Mutating an antibody against an HTH hxlR-type domain-containing protein

The target is a bacterial HTH hxlR-type domain-containing protein.

Target sequence (residues written without a prefix): MIYNKKALFLYHVSFSIVGVKEGSILSKVDSINQECPMEIALNLLSGKWRLKILYYLLKGESIHFNQLQRLLGDITTKVLTAQLRILEEAGIVSRVVYDESPIRVKYSMTDTGKTLIPLMTELCNWGKTYKKSRL

Starting antibody Fv (heavy chain H: and light chain L:, each numbered sequentially): VH: QVQLVQSGAEVKKPGASVKVSCKAFGYTFTDDDIHWVRQAPGQGLEWVGWIFPYFGLTNYAQKFQGRVTMTRDTSISTAYMELSRLRSDDTAVYYCARSENLLRWLDIWGQGTMVTVSS VL: DIQMTQSPSSVSASVGDRVTIACRASESIYSFLNWYQQRPGKAPQLLIYAASKLQSGVPSRFSGSGSGTDFTLTINSLQPEDFATYYCQQGLSSPPTFGGGTKLEIK

Predicted structure:
């Protein structure tokens, strides 16, 4: 069975998160969130380079900065650094500095970051089903 | 029906290159990854790399870095694997296989392409 | 790389038997473990994904279990067509890695 694409998905996710415990949960949501949980997730995942970076990291384990930059093509060092910082600060990607000559830096998904695998898979599955239903 | 159809067997000399094709039928070629896996005679399965046709993104096993190139032609729904500077221990059946989504299970396999490297 | 160890390397069994094949990962792969069947001269075919989920068209006599590092493929009531080589494969980390295979032979 295919989800009703817009309204059901949005309300289902939001309602499940908010409605667990009326007094306590509603108070936390009001104080934490000027954005809905869906907006938080989408803001973390969206962006031209961020999807490609996540695609490599979710499919591979550890990758050196220069290696990732070459795989992405024409991304500048400044842009790649900024994208990886966003993911690191969000706890999705970890950065490991190797004490070598020259110094080497590797990036990999954290355990939290790996929880994105089923989410991204379901988004892709939904998109495939949606495309098929429009034929 | 979903299927992957590979090019025919190849016999090569050491030092040569080989390019194997993998044509996709029955699904949107750009939606899913194509992996390449090889199997030497009487041996197990060895991963070579993947390509994501939508963006043309690739990743190769360390062992093949610098010798393998994976490409695709989306207009004919075909993936390619080229292996250069062939050695006798590159003799194997080379499979292409589809991976649905990010979970890297290989749900559809090509029939395999035997590549024999001998002097 | 995550090493995948299968045991036994081969097993002899009769039609109707129950067979269990083990697969162990060198570190936790959660449930990102897949099983493939390869008949002689044929390409591998996916049997089980995500440790325990049957691929479409796979008979219910096949089952998978386990999580973390230890996984099991069980075949209930072997049929003649089940005599093949079986591979486990971790799908969590690059490179994806396969077990060494278990050859199931008719007794």
């Amino acid at each position: 069975m295919i989800y009703n694409k817009k309204a059901l998905f949005l309300y289902h996710v939001s309602f499940s998160i908010v409605g667990v415990k009326e007094g306590s949960i509603l108070s936390k949501v009001d104080s934490i969130n000027q954005e809905c949980p869906m907006e938080i997730a989408l803001n973390l995942l969206s962006g031209k380079w961020r999807l490609k970076i996540l695609y490599y990291l979710l499919k591979g384990e550890s990758i050196h900065f220069n290696q990732l930059q070459r795989l992405l093509g024409d991304i500048t060092t400044k842009v790649l650094t900024a994208q990886l910082r966003i993911l690191e600060e969000a706890g999705i990607v970890s950065r490991v500095v190797y004490d070598e000559s020259p110094i080497r830096v590797k990036y990999s998904m954290t355990d939290t970051g790996k929880t994105l695998i089923p989410l991204m898979t379901e988004l892709c599955n939904w998109g495939k089903t949606y495309k098929k239903s429009r034929l | 029906q979903v299927q992957l159809v590979q090019s025919g067997a190849e016999v090569k000399k050491p030092g040569a290159s080989v390019k194997v094709s993998c044509k996709a039928f029955g699904y949107t070629f750009t939606d899913d990854d194509i992996h390449w896996v090889r199997q030497a005679p009487g041996q197990g399965l060895e991963w070579v790399g993947w390509i994501f046709p939508y963006f043309g993104l690739t990743n190769y096993a360390q062992k093949f870095q610098g010798r393998v190139t994976m490409t695709r032609d989306t207009s004919i729904s075909t993936a390619y694997m080229e292996l250069s500077r062939l050695r006798s221990d590159d003799t194997a059946v080379y499979y292409c296989a589809r991976s649905e989504n990010l979970l890297r299970w290989l749900d559809i396999w090509g029939q395999g392409t035997m590549v024999t490297v001998s002097s | 790389d995550i090493q995948m160890t299968q045991s036994p390397s081969s097993v002899s069994a009769s039609v109707g038997d129950r067979v269990t094949i083990a697969c162990r990962a060198s570190e936790s792969i959660y449930s990102f473990l897949n099983w493939y069947q390869q008949r002689p001269g044929k390409a591998p075919q996916l049997l089980i994904y995500a440790a325990s989920k049957l691929q479409s068209g796979v008979p219910s006599r096949f089952s998978g279990s386990g999580s973390g590092t230890d996984f099991t493929l069980t075949i209930n009531s072997l049929q003649p067509e089940d005599f093949a080589t079986y591979y486990c494969q971790q799908g969590l980390s690059s490179p994806p890695t396969f077990g060494g295979g278990t050859k199931l032979e008719i007794k």

All structures and binding effects here are inferred by computation, not observed in experiments.

Q: How should H:T28R + H:E100M rank against the starting design, our first reference?

A: Below it in predicted binding. In the reference, H:T28 in CDR-H1 grazes target K131, and H:E100 in CDR-H3 forms a salt bridge with K128. The variant cannot be placed reliably on the target, and neither mutation can be singled out.

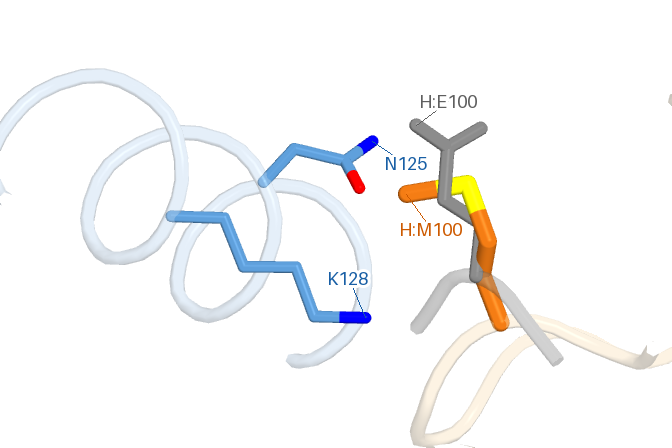
H:E100M near target N125 and K128, with the old side chain gray, the new one orange and target residues blue. Here and below, any dashes link polar atoms that lie close in one sampled model; the description keeps to bonds found in a majority of the models.

Q: Does H:D33I + H:F55N make this a better binder?

A: No, a worse one is predicted. H:D33 in CDR-H1 hydrogen-bonds to Y55 and pairs with the charge of K59, while H:F55 in CDR-H2 rests against K52. Isoleucine cannot make those polar contacts, which may matter, but the paired mutations yield no dependable structure to check.

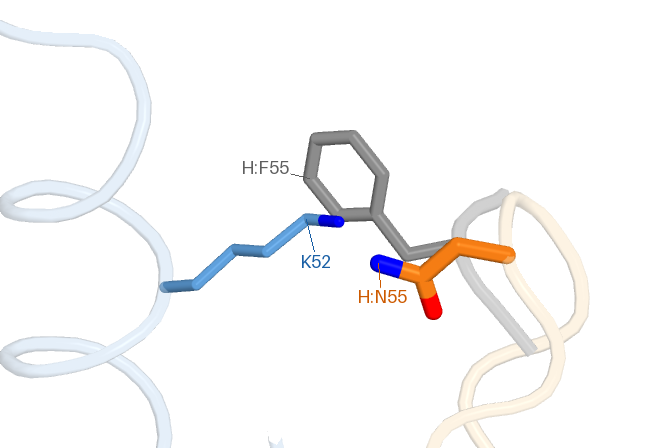
H:F55N beside target K52, with the variant overlaid on the earlier pose.

Q: If H:F55D + H:E100Q were made, would binding suffer?

A: No, predicted binding would actually improve, and this becomes the reference. H:D55 trades the ring's contact with K52 for a hydrogen bond to Y56 and contact with L71. H:Q100 gives up the K128 salt bridge and only brushes N125. The new hydrogen bond may help, though neither mutation is tested alone.

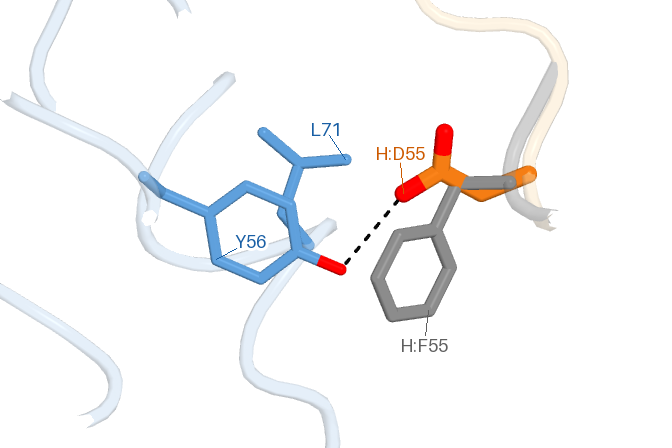
H:F55D with target Y56 and L71, with the old binder overlaid on the new pose.

Q: What's the binding verdict on H:N101D + H:L102Y?

A: Unfavorable: far weaker predicted binding. In the reference's CDR-H3, H:N101 hydrogen-bonds to Y55, and H:L102 nestles among Y55, L58, K59 and M120. A larger, more polar tyrosine may fit this greasy patch poorly, but the variant's placement is uncertain and the added charge could also contribute.

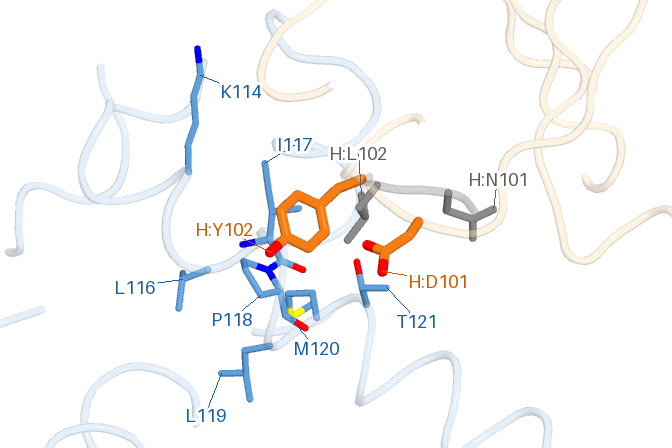
H:N101D + H:L102Y overlaid on the earlier pose, near target residues including I117, M120 and T121.

Q: Where should L:S94R rank against the reference?

A: Below it in modelled binding. L:S94 in CDR-L3 touches E61 and makes a backbone hydrogen bond with it. Arginine keeps both and bonds to the backbone of K59, but H:R104 loses its own bond there. The two arginines may compete for one partner.

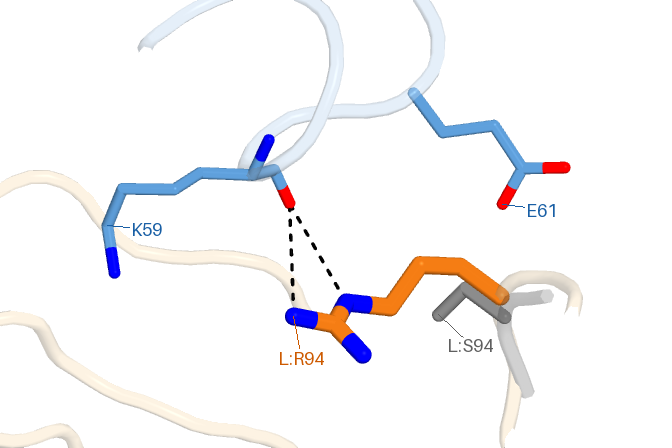
L:S94R with target K59 and E61.

Q: Does L:S94G make the antibody a better binder?

A: No, it is predicted to be about the same, so serine stays. Glycine loses the E61 hydrogen bond and most of that contact, and H:R104 loses its bond to the L58 backbone. The contacts do not explain why this costs so little.

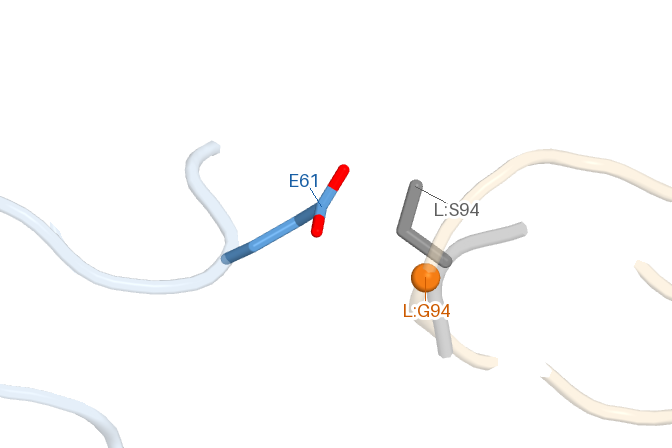
L:S94G beside target E61.

Q: Would binding suffer with H:L57F?

A: No, it is expected to improve, and the mutation is kept. H:L57 in CDR-H2 lies against Y56 and L71. Phenylalanine holds both and also reaches G60 and I63. The broader nonpolar contact seems to outweigh the loss of the backbone bond between L:S94 and E61.

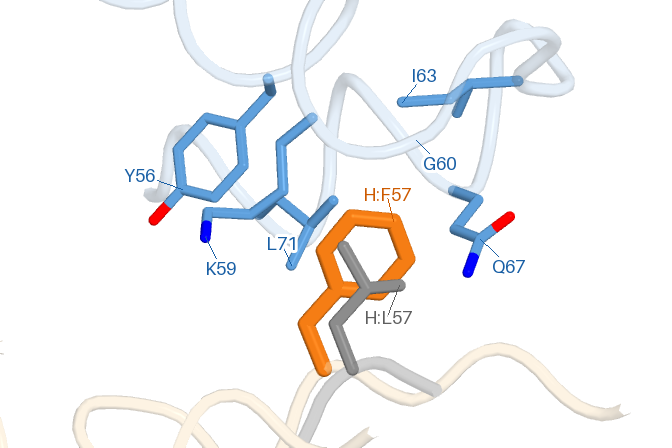
H:L57F among target Y56, G60, I63 and L71.

Q: What's the verdict on H:F57Y?

A: Indifferent: no real change in computed binding, so phenylalanine stays. Tyrosine still meets Y56, G60 and L71, though no longer I63. The aromatic ring appears to be what counts, with no net benefit from the hydroxyl.

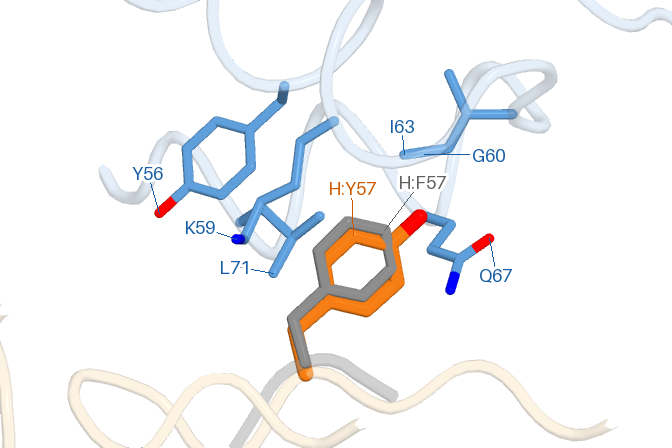
H:F57Y among target Y56, G60, I63 and L71.

Q: How should H:L102I be ranked?

A: Far below the reference in predicted binding. Isoleucine retains leucine's contacts with Y55, L58 and M120 but exchanges K59 for I117. As the two are equally large and similarly hydrophobic, shape probably matters: branching next to the backbone may suit this site badly.

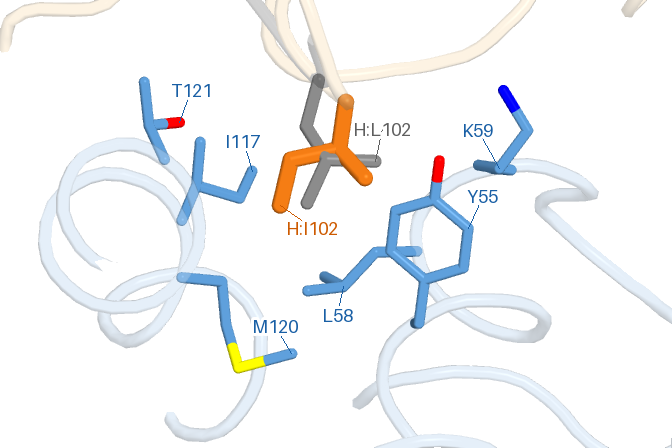
H:L102I with target Y55, L58, K59, I117 and M120.

Q: Does H:R104W give a better binder?

A: No, a far worse one by prediction. H:R104 in CDR-H3 donates hydrogen bonds to the backbone of L58 and K59, where a target helix ends. No trustworthy complex emerges with tryptophan, whose rigid ring and single donor probably cannot replace arginine's hold on these carbonyls.

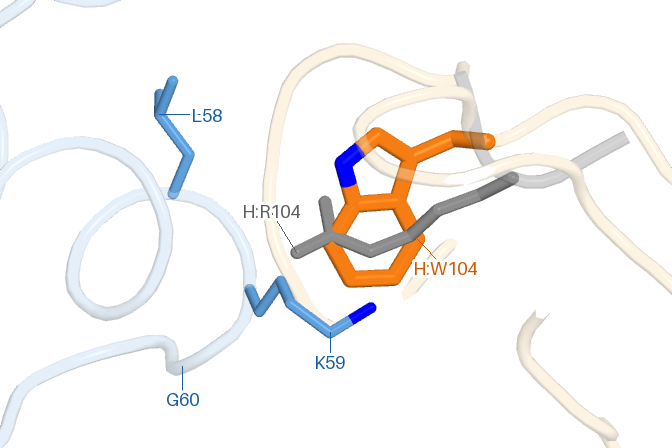
H:R104W near target L58, K59 and G60.

Q: If H:F57L + H:N101D were made, would binding suffer?

A: Yes, modelled binding would suffer. Leucine touches K59 and L71 but loses the ring's contacts with Y56, G60 and I63. H:N101 lies against T121 in the reference, whereas aspartate hydrogen-bonds to Y55 and forms a salt bridge with K59. L:S94 also regains its E61 bond. Reversing the earlier ring gain plausibly explains the drop, leaving the aspartate's own effect unclear.

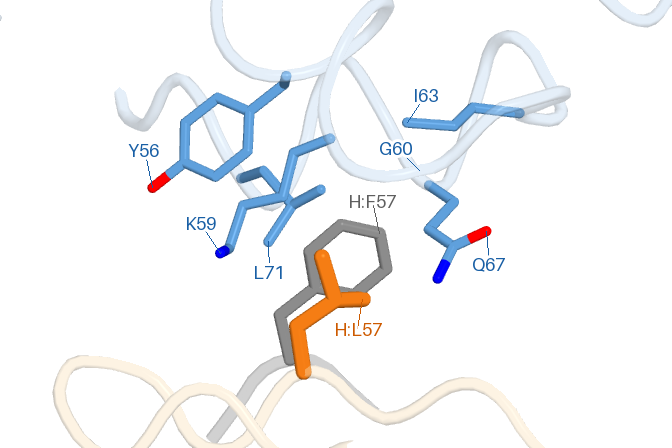
H:F57L among target Y56, K59, G60, I63 and L71.

Q: What's the binding verdict on H:W50Y?

A: Unfavorable: much weaker binding is predicted. H:W50 in CDR-H2 leans on K59. Tyrosine does too, and even adds a hydrogen bond to that residue's backbone. These contacts do not explain the loss, though the larger tryptophan may better support the surrounding loops.

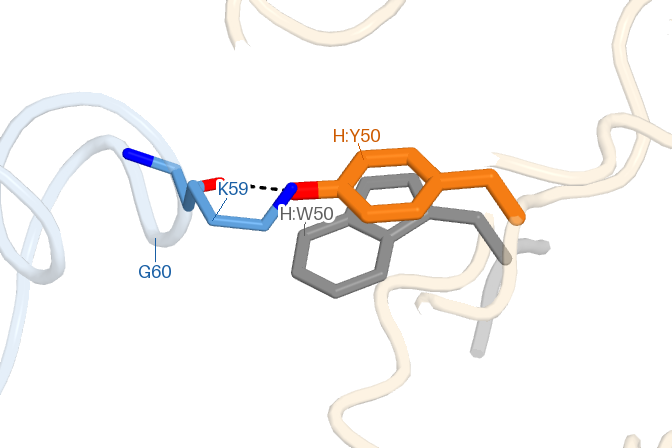
H:W50Y with target K59 and G60.

Q: Where does H:L102F rank?

A: Below the reference in computed binding. Phenylalanine keeps leucine's partners and adds I117, T121 and C124, but H:F57 loses contact with Y56. Extra bulk here may shift the antibody enough to loosen its fit elsewhere.

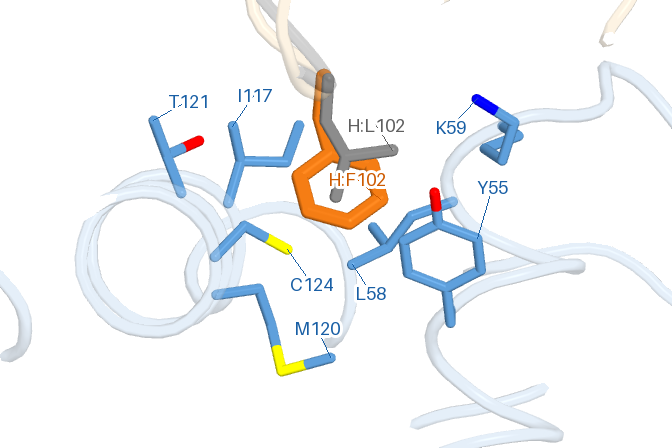
H:L102F with target Y55, L58, K59, I117, M120, T121 and C124.

Q: Does L:F32Y make this a better binder?

A: Yes, it is predicted to, and the mutation joins the reference. Either ring at this CDR-L1 position sits against I117, and with tyrosine H:F57 also reaches Q67. The hydroxyl shows no hydrogen bond to the target, so a subtle repositioning is only a tentative explanation.

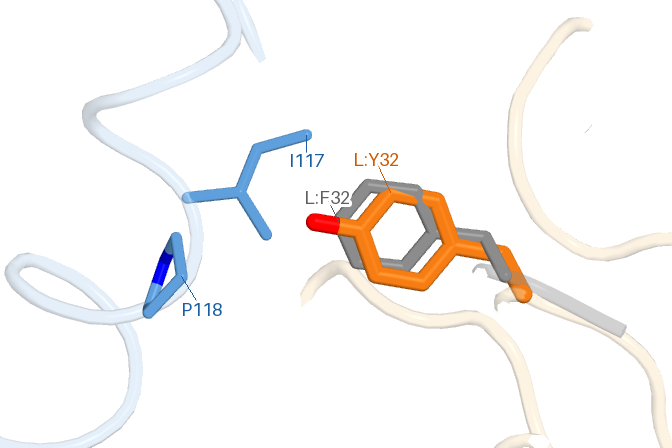
L:F32Y beside target I117 and P118.

Q: Would binding suffer with L:S94G + L:P95Y?

A: No, predicted binding improves, and both are kept. L:G94 preserves the backbone bond to E61 without serine's additional contact. Next door in CDR-L3, L:P95 has no lasting target contact, whereas tyrosine lies against E61. Since L:S94G alone is neutral in an earlier reference, tyrosine is the likelier contributor, perhaps helped by glycine's flexibility.

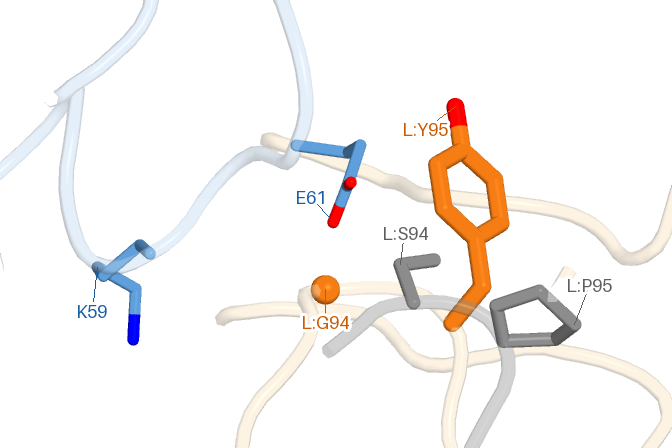
L:S94G + L:P95Y with target K59 and E61.

Q: What's the verdict on H:N101T + L:Y32F?

A: Unfavorable: weaker predicted binding. H:N101 only skims T121, N125 and K128, while threonine hydrogen-bonds to Y55 and K59. L:F32 still touches I117 but undoes an earlier gain. That reversal may account for the decline, and threonine's separate effect is unknown.

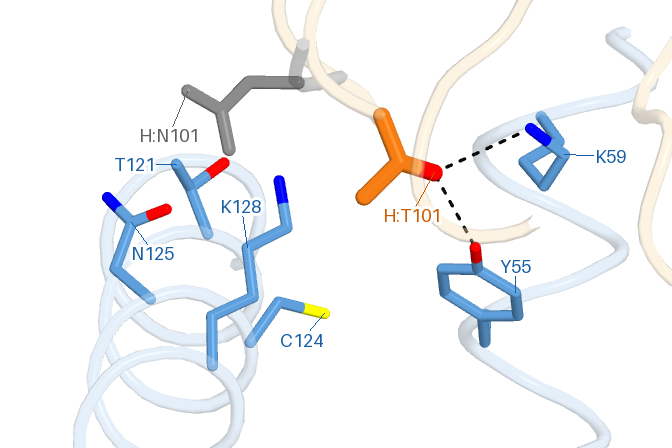
H:N101T with target Y55, K59, T121, N125 and K128.

Q: Which design is best overall?

A: The one carrying H:F55D + H:L57F + H:E100Q + L:F32Y + L:S94G + L:P95Y. It is predicted to bind far better than the start, with a confidently modelled interface.

Final sequence: VH: QVQLVQSGAEVKKPGASVKVSCKAFGYTFTDDDIHWVRQAPGQGLEWVGWIFPYDGFTNYAQKFQGRVTMTRDTSISTAYMELSRLRSDDTAVYYCARSQNLLRWLDIWGQGTMVTVSS VL: DIQMTQSPSSVSASVGDRVTIACRASESIYSYLNWYQQRPGKAPQLLIYAASKLQSGVPSRFSGSGSGTDFTLTINSLQPEDFATYYCQQGLSGYPTFGGGTKLEIK

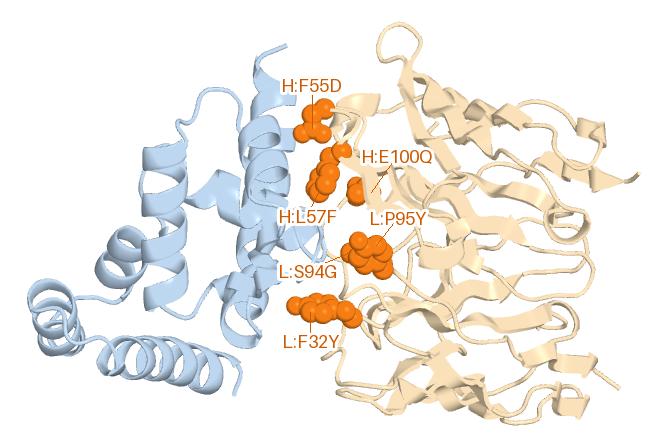
The whole final complex, with the target pale blue, the binder pale orange and side chains that differ from the start as orange spheres.

Q: What does this target want from a binder?

A: The predictions favor a close fit around target Y55, L58 and K59. That means leucine at H:102 for the nonpolar patch, arginine at H:104 for the backbone carbonyls, and tryptophan at H:50 against K59. Around this core they favor an aromatic ring at H:57 over Y56, G60 and L71, and tyrosine at L:32 against I117.

Other preferences come as pairs: H:D55, bonding to Y56, with H:Q100, and L:G94 with L:Y95 at E61. The final model also matches H:D31, H:D32 and H:D33 with target K131, K128 and K59, respectively, though no variant isolates these salt bridges.

The predictions argue against isoleucine or aromatic rings at H:102, tryptophan at H:104, tyrosine at H:50 and arginine at L:94. They favor preserving the core's fit over simply adding contacts, since several variants gain hydrogen bonds and still fare worse.